Researcher: An arginine on a target helix sits amid the light chain's aspartates and the heavy chain's CDR-H3 in the starting model of this antibody Fv. The target is an archaeal ArnR1-like winged helix-turn-helix domain-containing protein, or one domain of it.

Target: MRIISDILSVILDEGETNKTTLLHRANLDSRLLNKYLSRLCNAGLIEVENRKGKMSVRITDKGTRFIVLYKELRQMVNGKVEAVKDSTNKARKNI

Starting Fv: VH: QVQLQESGAELMKPGASVKLSCKTSGYKSTRLQIEWLKQRPGHGLEWVGEITNYLGEIKYNEKFKGRATFTADTSSNMAYMQLSSLTTEDSAIYYCARKMGGLFDIAAYWGQGTSVTVSS VL: DIVMTQSPSSLSVSAGEKVTLSCKSSQSVLDEYLGINDLAWYQQKPGQAPKLLIYGGSTRYSGVPDRFTGSGSGTDFTLTISSVQAEDLAVYYCQNYHSDVYTFGAGTKLELK

The two are predicted to dock like this:
Amino acid sequence: MRIISDILSVILDEGETNKTTLLHRANLDSRLLNKYLSRLCNAGLIEVENRKGKMSVRITDKGTRFIVLYKELRQMVNGKVEAVKDSTNKARKNI
Amino acid sequence: QVQLQESGAELMKPGASVKLSCKTSGYKSTRLQIEWLKQRPGHGLEWVGEITNYLGEIKYNEKFKGRATFTADTSSNMAYMQLSSLTTEDSAIYYCARKMGGLFDIAAYWGQGTSVTVSS
Amino acid sequence: DIVMTQSPSSLSVSAGEKVTLSCKSSQSVLDEYLGINDLAWYQQKPGQAPKLLIYGGSTRYSGVPDRFTGSGSGTDFTLTISSVQAEDLAVYYCQNYHSDVYTFGAGTKLELK
């Protein structure tokens, strides 16, 4: 799921973007990026247009909601893990 | 409902070329992503390839060695497969298909198939 | 290319029996980024186009009866029909959609006695 979040986050930050920006910012090769752009488009999380070989990508309302929910779920897990780590960190602190 | 309608049966001679068509309907998007598949009598299914017009991507199964050419016309919701240098081994039913929605990359909507017969 | 090996090649059973069909891939079809197995099962009745039964290795497609169950992971997958009906006479194919070239098994032909 991180690869999906990374791609959607780049698109959200840029608003409307292109494949070149996505390749650089998501650190993906062209084949891998196309694989997930296809799956994201089929899931209705992004919209893709291709006009005379120029690709334009933007996030949908569903995609924006997905990112919000993903970040909330990640925070819930990190909160529980961080609480456990905080207890351990107290034990580590000497001097 | 997503529907795919394929062109009619073709009778061909070895060495000729054939162009098959696939019309999609019932899909909300003008984005075309079409799978092409081959099924010979007594053989299983074989993936010929895929055109994803909105990504500018065409994938071919290497077995078709540049003999297959996919094109699409988004304005008419049409996809085409041209197969050249026909042999009797190209006699088959050819399907076009579309993937289901979601993060799964599988064909869920199939055309009725086009029979191609290549005989000397 | 990922080679898909199905067994048995054919099977003859009585109505109401449980059948188990095997599909093995030459390498893992698990999408490590999504955690989904890129494996599907299709049913093809005589004179018809294939129909999707199972995707993601184990998820039934809409309208598929509960008697069809997909299981397995990685390289070993199974389609189980818990109580075979007369209408289940068909060839069953597994398909990999993990690699750039999608491949099918040779199929298992199910016949009713």

Modeller: The structures are computed, and every change in binding is a prediction rather than a measurement. Numbering is sequential along each chain. Binder residues are marked heavy or light, and all others belong to the target. Each mutant is compared with the reference, the best design so far.

Researcher: Can the heavy L55S mutant out-bind the starting design?

Modeller: No, it is predicted to fall short. This CDR-H2 leucine rests against N34, L37 and S38, whereas serine only grazes V48, N50 and M55. Hydrogen bonds from heavy Q33 to S38 and heavy E57 to N34 also disappear, so the leucine's bulk probably helps seat its neighbours.

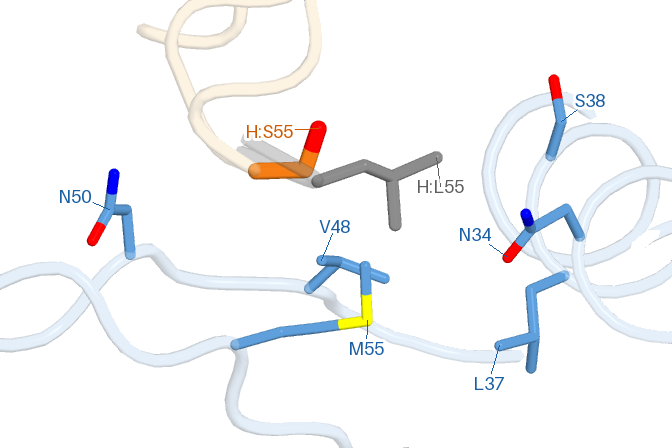
Heavy L55S near target N34, L37 and S38, with the old side chain gray, the new one orange and target residues blue. These views use one predicted model apiece and draw its polar contacts as dashes; a bond that most other predictions lack is treated as absent in the text.

Researcher: Would one anticipate weaker binding from heavy E57N/light D100I?

Modeller: Yes, far weaker binding is anticipated. In the reference, heavy E57 hydrogen-bonds to N34, and light D100 in CDR-L3 forms a salt bridge with target R31. Both negative charges go, but the mutant cannot be placed reliably, and neither substitution can be blamed alone.

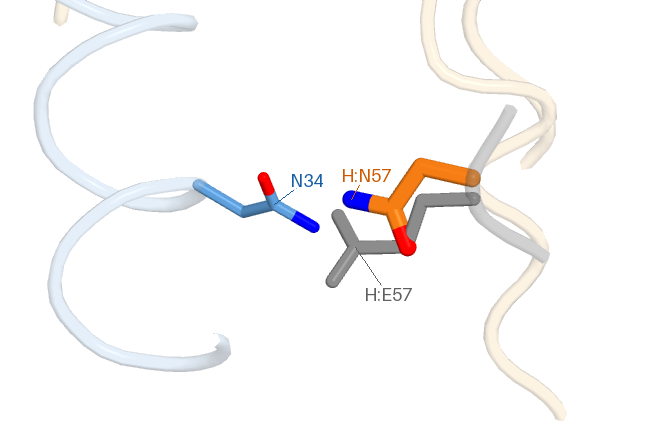
Heavy E57N beside target N34, laid onto the reference pose.

Researcher: What is the expected outcome of heavy K99F/G101R?

Modeller: Probably improved binding, and this becomes the reference. Both original CDR-H3 residues only brush N42. The phenylalanine finds no lasting contact, while the arginine lies against R39, despite their like charges, and makes a backbone hydrogen bond to N42. Heavy Y54 gains a bond to S38 and heavy L103 reaches I4, although two other bonds to N42 vanish. The loop may settle better overall, but the credit belongs to the pair.

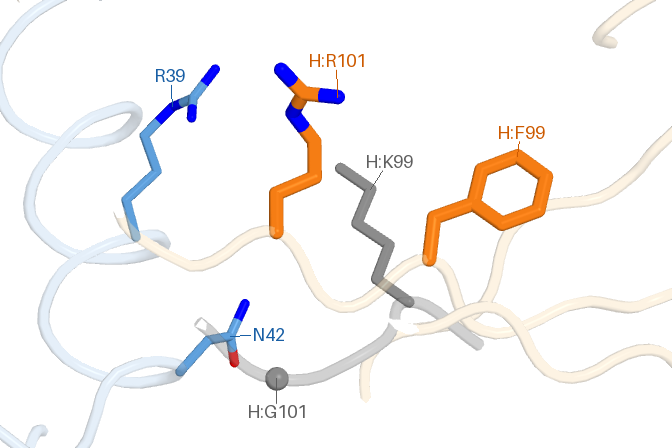
Heavy K99F/G101R with target R39 and N42, the old binder laid onto the new pose.

Researcher: Does the Fv bind better with light Y33D?

Modeller: Yes, better in the prediction, and it is carried forward. The CDR-L1 tyrosine leans on I3, L32 and Y36. Aspartate keeps the main-chain bond to M1 and adds hydrogen bonds to the backbone of M1, R2, I3 and I4. A helix begins there, and its exposed amide groups plausibly suit a small polar acceptor.

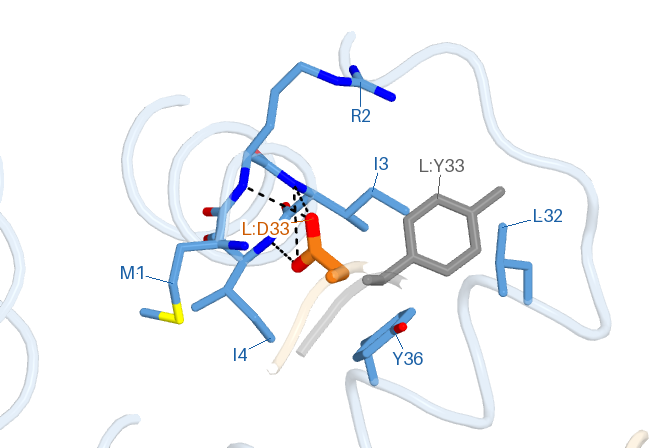
Light Y33D with target M1 to I4, L32 and Y36.

Researcher: Is binding enhanced by heavy M100I/D105Q?

Modeller: No, predicted binding is diminished. Heavy position 100 trades packing against N42 for a backbone hydrogen bond. The glutamine touches R39, where the aspartate has no stable contact, and heavy R101 loses hold of R39 and N42. Either CDR-H3 substitution could be responsible.

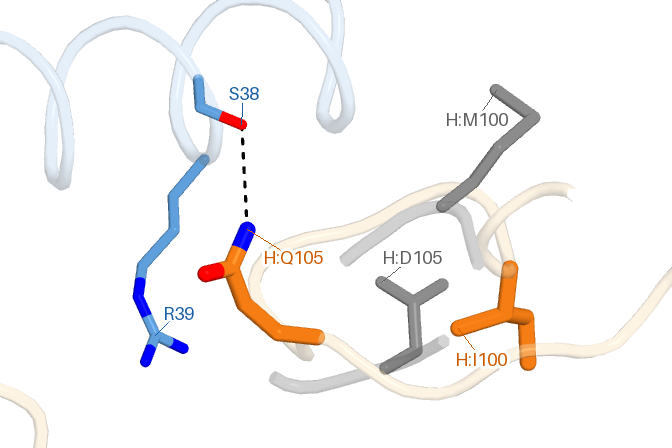
Heavy M100I/D105Q near target S38 and R39, the old binder laid onto the new pose.

Researcher: Can heavy M100G/light D31L/light L34H out-bind the reference?

Modeller: No, it falls far short in the prediction, with no dependable pose. In the reference, heavy M100 touches N42, light D31 pairs with K35 and hydrogen-bonds to Y36, and light L34 nestles against I4, Y36 and R39. Leucine cannot replace the aspartate's polar bonds, which is one possible cause among several.

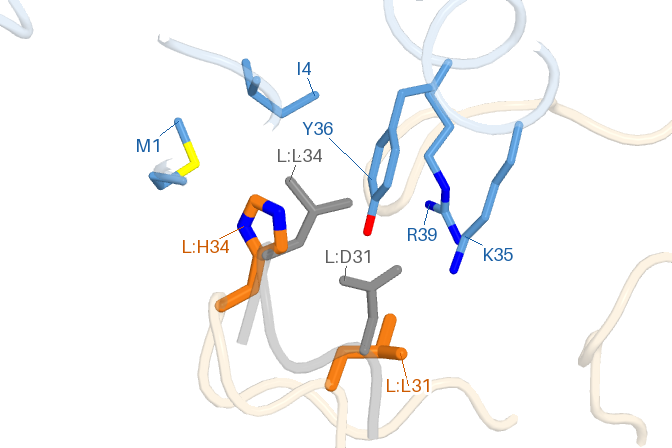
Light D31L/L34H near target I4, K35, Y36 and R39, laid onto the reference pose.

Researcher: Would one anticipate weaker binding from heavy D105Q alone?

Modeller: Yes, weaker binding is anticipated. Glutamine gains a hydrogen bond to S38 and contact with R39, while heavy Y54 and heavy R101 lose theirs to those residues. Even without a steady partner, the aspartate may help by offsetting nearby positive charge or shaping the loop.

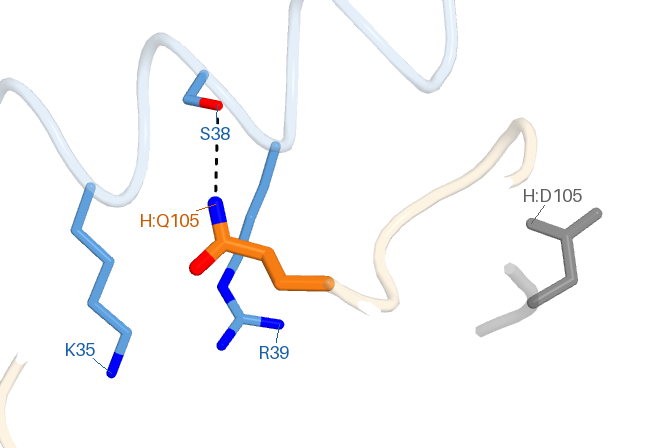
Heavy D105Q near target K35, S38 and R39, the old binder laid onto the new pose.

Researcher: What should we expect from heavy L103R/heavy F104L/light L34G?

Modeller: Probably much diminished binding. In the reference, heavy L103 contacts I4, R39 and F66, heavy F104 meets M1, and light L34 covers I4, Y36 and R39. The mutant has no trustworthy pose, but adding positive charge beside R39 while stripping nonpolar bulk may spoil this patch.

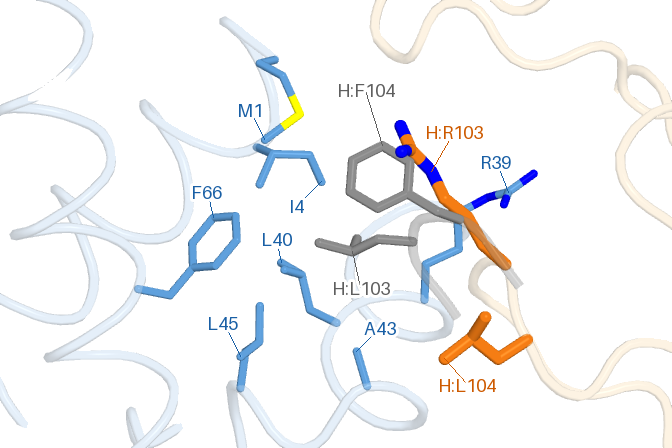
Heavy L103R/F104L near target M1, I4, R39 and F66, laid onto the reference pose.

Researcher: Does heavy E57D make the Fv bind better?

Modeller: No, computed binding is about the same, so the reference stands. The shorter acid still hydrogen-bonds to N34, and the lost packing against it seems to matter little.

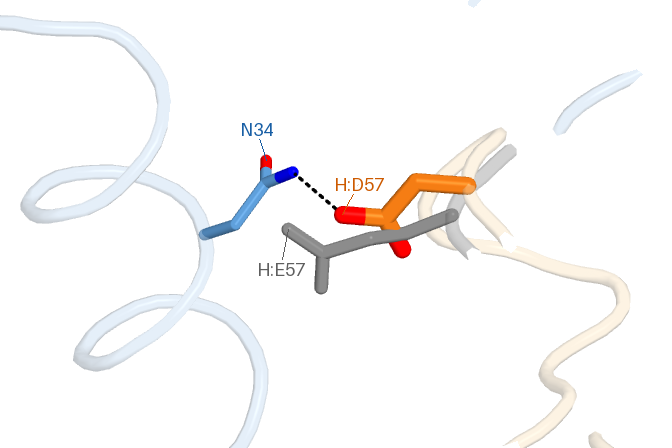
Heavy E57D beside target N34.

Researcher: Is binding enhanced by heavy T30S?

Modeller: No, it is modelled as essentially unaltered. Neither side chain at this CDR-H1 position holds a target contact, and heavy Y54 loses its bond to S38 at no evident cost.

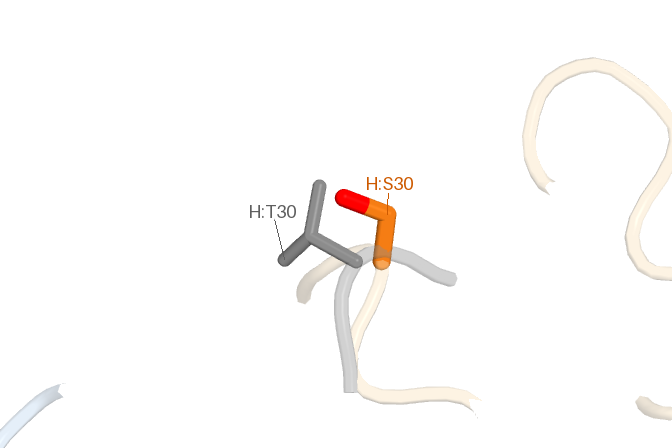
Heavy T30S, with no target residue close enough to draw.

Researcher: Can heavy R101W out-bind the reference?

Modeller: No, the prediction is a tie. Tryptophan keeps the backbone bond to N42 and removes the like-charge pairing with R39, but also gives up the packing there. Those effects may cancel.

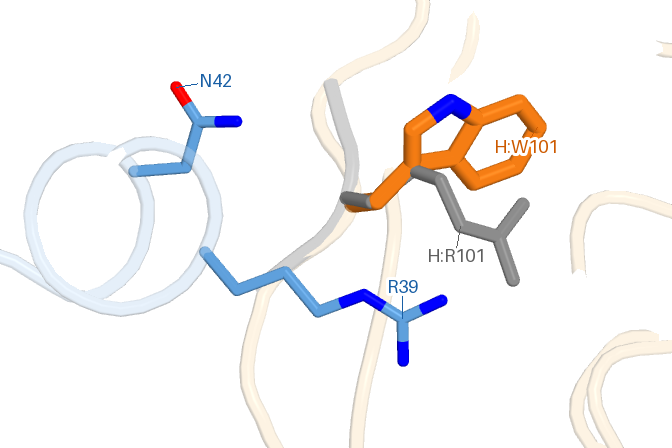
Heavy R101W with target R39 and N42.

Researcher: Would one anticipate heavy R98H/light D33N/light Y97H to bind less well?

Modeller: No, comparable binding is anticipated, and the reference stays. The histidines lose only glancing contacts, with N42 and R39 respectively. Asparagine gives up the aspartate's extra backbone bonds, yet keeps the main-chain bond to M1, still touches I3 and bonds to Y36. In this combination, at least, light position 33 seems not to need a charge.

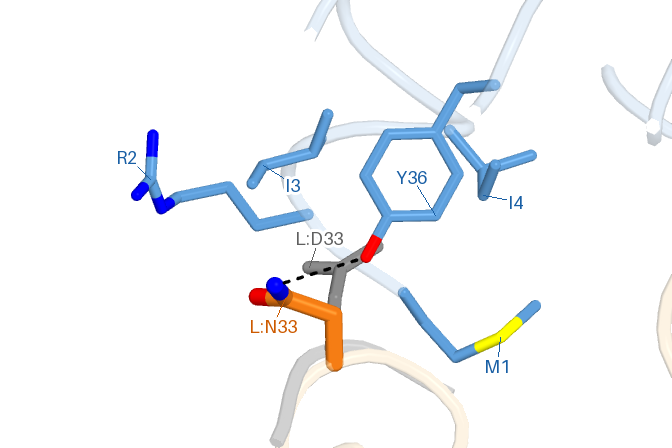
Light D33N with target M1 to I4 and Y36.

Researcher: What is the expected outcome of heavy R31E/E57D/R101L?

Modeller: Probably improved binding, and all three enter the reference. Heavy E31 still rests on C41, though without the arginine's bond to its backbone, and heavy D57 only skims N34. Heavy L101 retains the backbone bond to N42 with no positive charge beside R39. Heavy L55 now reaches target M55, and heavy L103 exchanges F66 for L40. Shedding two arginines plausibly suits this basic site, but no substitution can take sole credit.

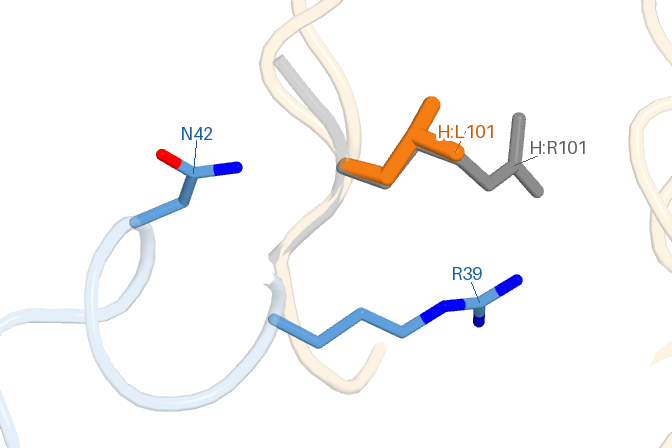
Heavy R101L with target R39 and N42.

Researcher: Does the Fv bind better with heavy T30S/heavy M100R/light D33Y?

Modeller: No, it is predicted to bind far worse. The restored tyrosine returns to L32 and Y36 and forfeits the aspartate's bonds at the helix start, while the serine loses a faint touch on V48. The arginine bonds to S38 and N42 but brings positive charge back. The reversal fits the earlier preference for aspartate, and the charge may add to the penalty.

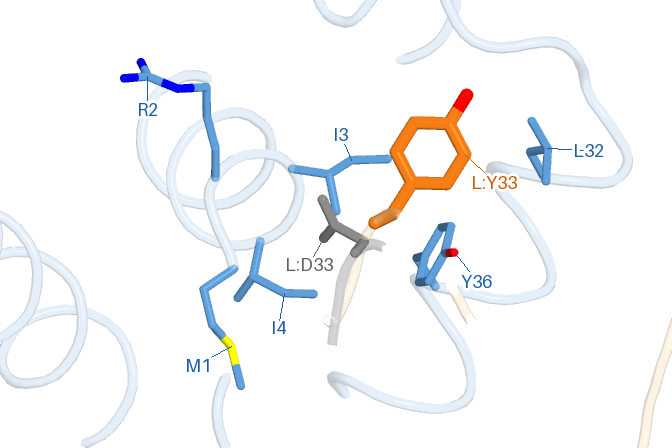
Light D33Y with target M1 to I4, L32 and Y36.

Researcher: Is binding enhanced by heavy T30S alone on this reference?

Modeller: No, predicted binding is essentially unaltered. Threonine and serine both just graze V48, which suggests that the previous loss comes from the other substitutions.

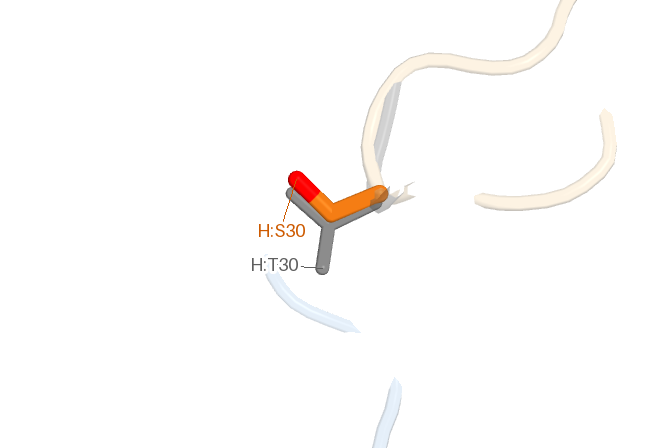
Heavy T30S, with no target residue near enough to show.

Researcher: Can heavy D57R/R98G/M100T out-bind the reference?

Modeller: No, it is expected to fall far short. The new arginine lies against N34, but glycine removes the hydrogen bond that heavy R98 now makes to N42. Threonine, like methionine, hardly reaches N42. The pose shifts and heavy L103 leaves R39 and L40, perhaps because CDR-H3 loses support at its base.

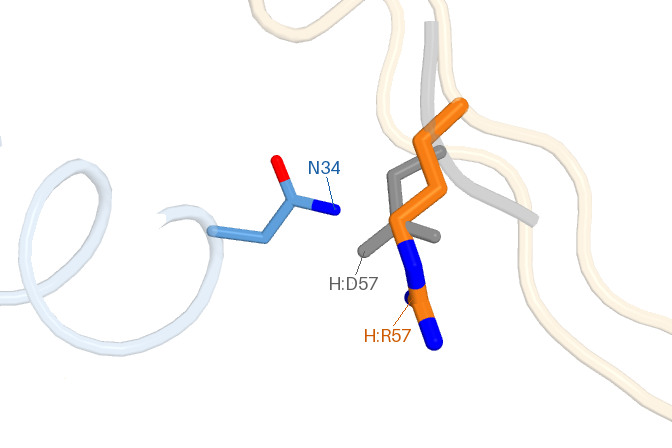
Heavy D57R beside target N34.

Researcher: Would one anticipate weaker binding from heavy D105Q in this background?

Modeller: Yes, weaker binding is again anticipated. Glutamine gains contact with R39, but heavy Q33 loses its bond to S38, heavy L101 its bond to N42, and heavy L103 its contact with I4. The aspartate still has no steady partner, so its benefit appears indirect.

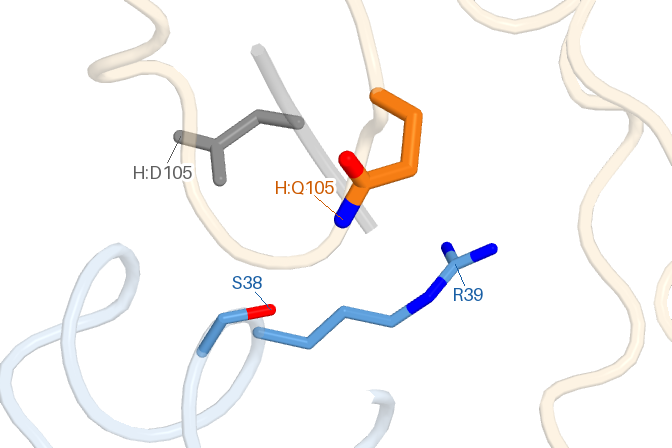
Heavy D105Q near target S38 and R39, the old binder laid onto the new pose.

Researcher: Which design is best overall?

Modeller: The one with heavy R31E/E57D/K99F/G101L and light Y33D. It is predicted to bind far better than the start, with moderate confidence in the modelled interface.

Final Fv: VH: QVQLQESGAELMKPGASVKLSCKTSGYKSTELQIEWLKQRPGHGLEWVGEITNYLGDIKYNEKFKGRATFTADTSSNMAYMQLSSLTTEDSAIYYCARFMLGLFDIAAYWGQGTSVTVSS VL: DIVMTQSPSSLSVSAGEKVTLSCKSSQSVLDEDLGINDLAWYQQKPGQAPKLLIYGGSTRYSGVPDRFTGSGSGTDFTLTISSVQAEDLAVYYCQNYHSDVYTFGAGTKLELK

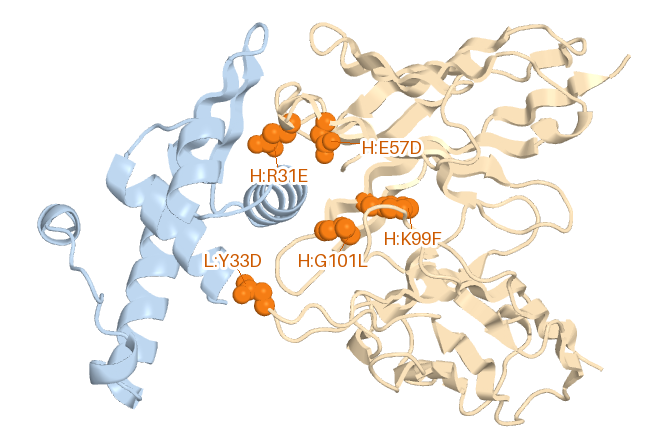
The final complex, target pale blue and binder pale orange, with side chains that differ from the start as orange spheres.

Researcher: What does this target want from a binder?

Modeller: The predictions favor acids facing its basic residues: light D31 at K35, light D38 at R39 and light D100 at target R31. At light position 33 they favor a small polar side chain against the start of the first helix, with aspartate the best supported.

Nonpolar packing comes from heavy L55 along N34, L37 and S38, heavy Y54 on C41 and V48, heavy L103 against I4, R39 and L40, and light L34 on Y36. Heavy Q33 and heavy R98 supply hydrogen bonds to S38 and N42. Heavy position 101 makes its backbone bond to N42 with quite different side chains, and heavy position 57 accepts either acid.

The predictions argue against serine at heavy position 55, tyrosine at light position 33 and glutamine in place of heavy D105, even though that glutamine adds contact. They also disfavor combinations that remove salt-bridging acids or the central leucines. Added arginine calls for caution, since it appears in one improved mutant but in several with large predicted losses.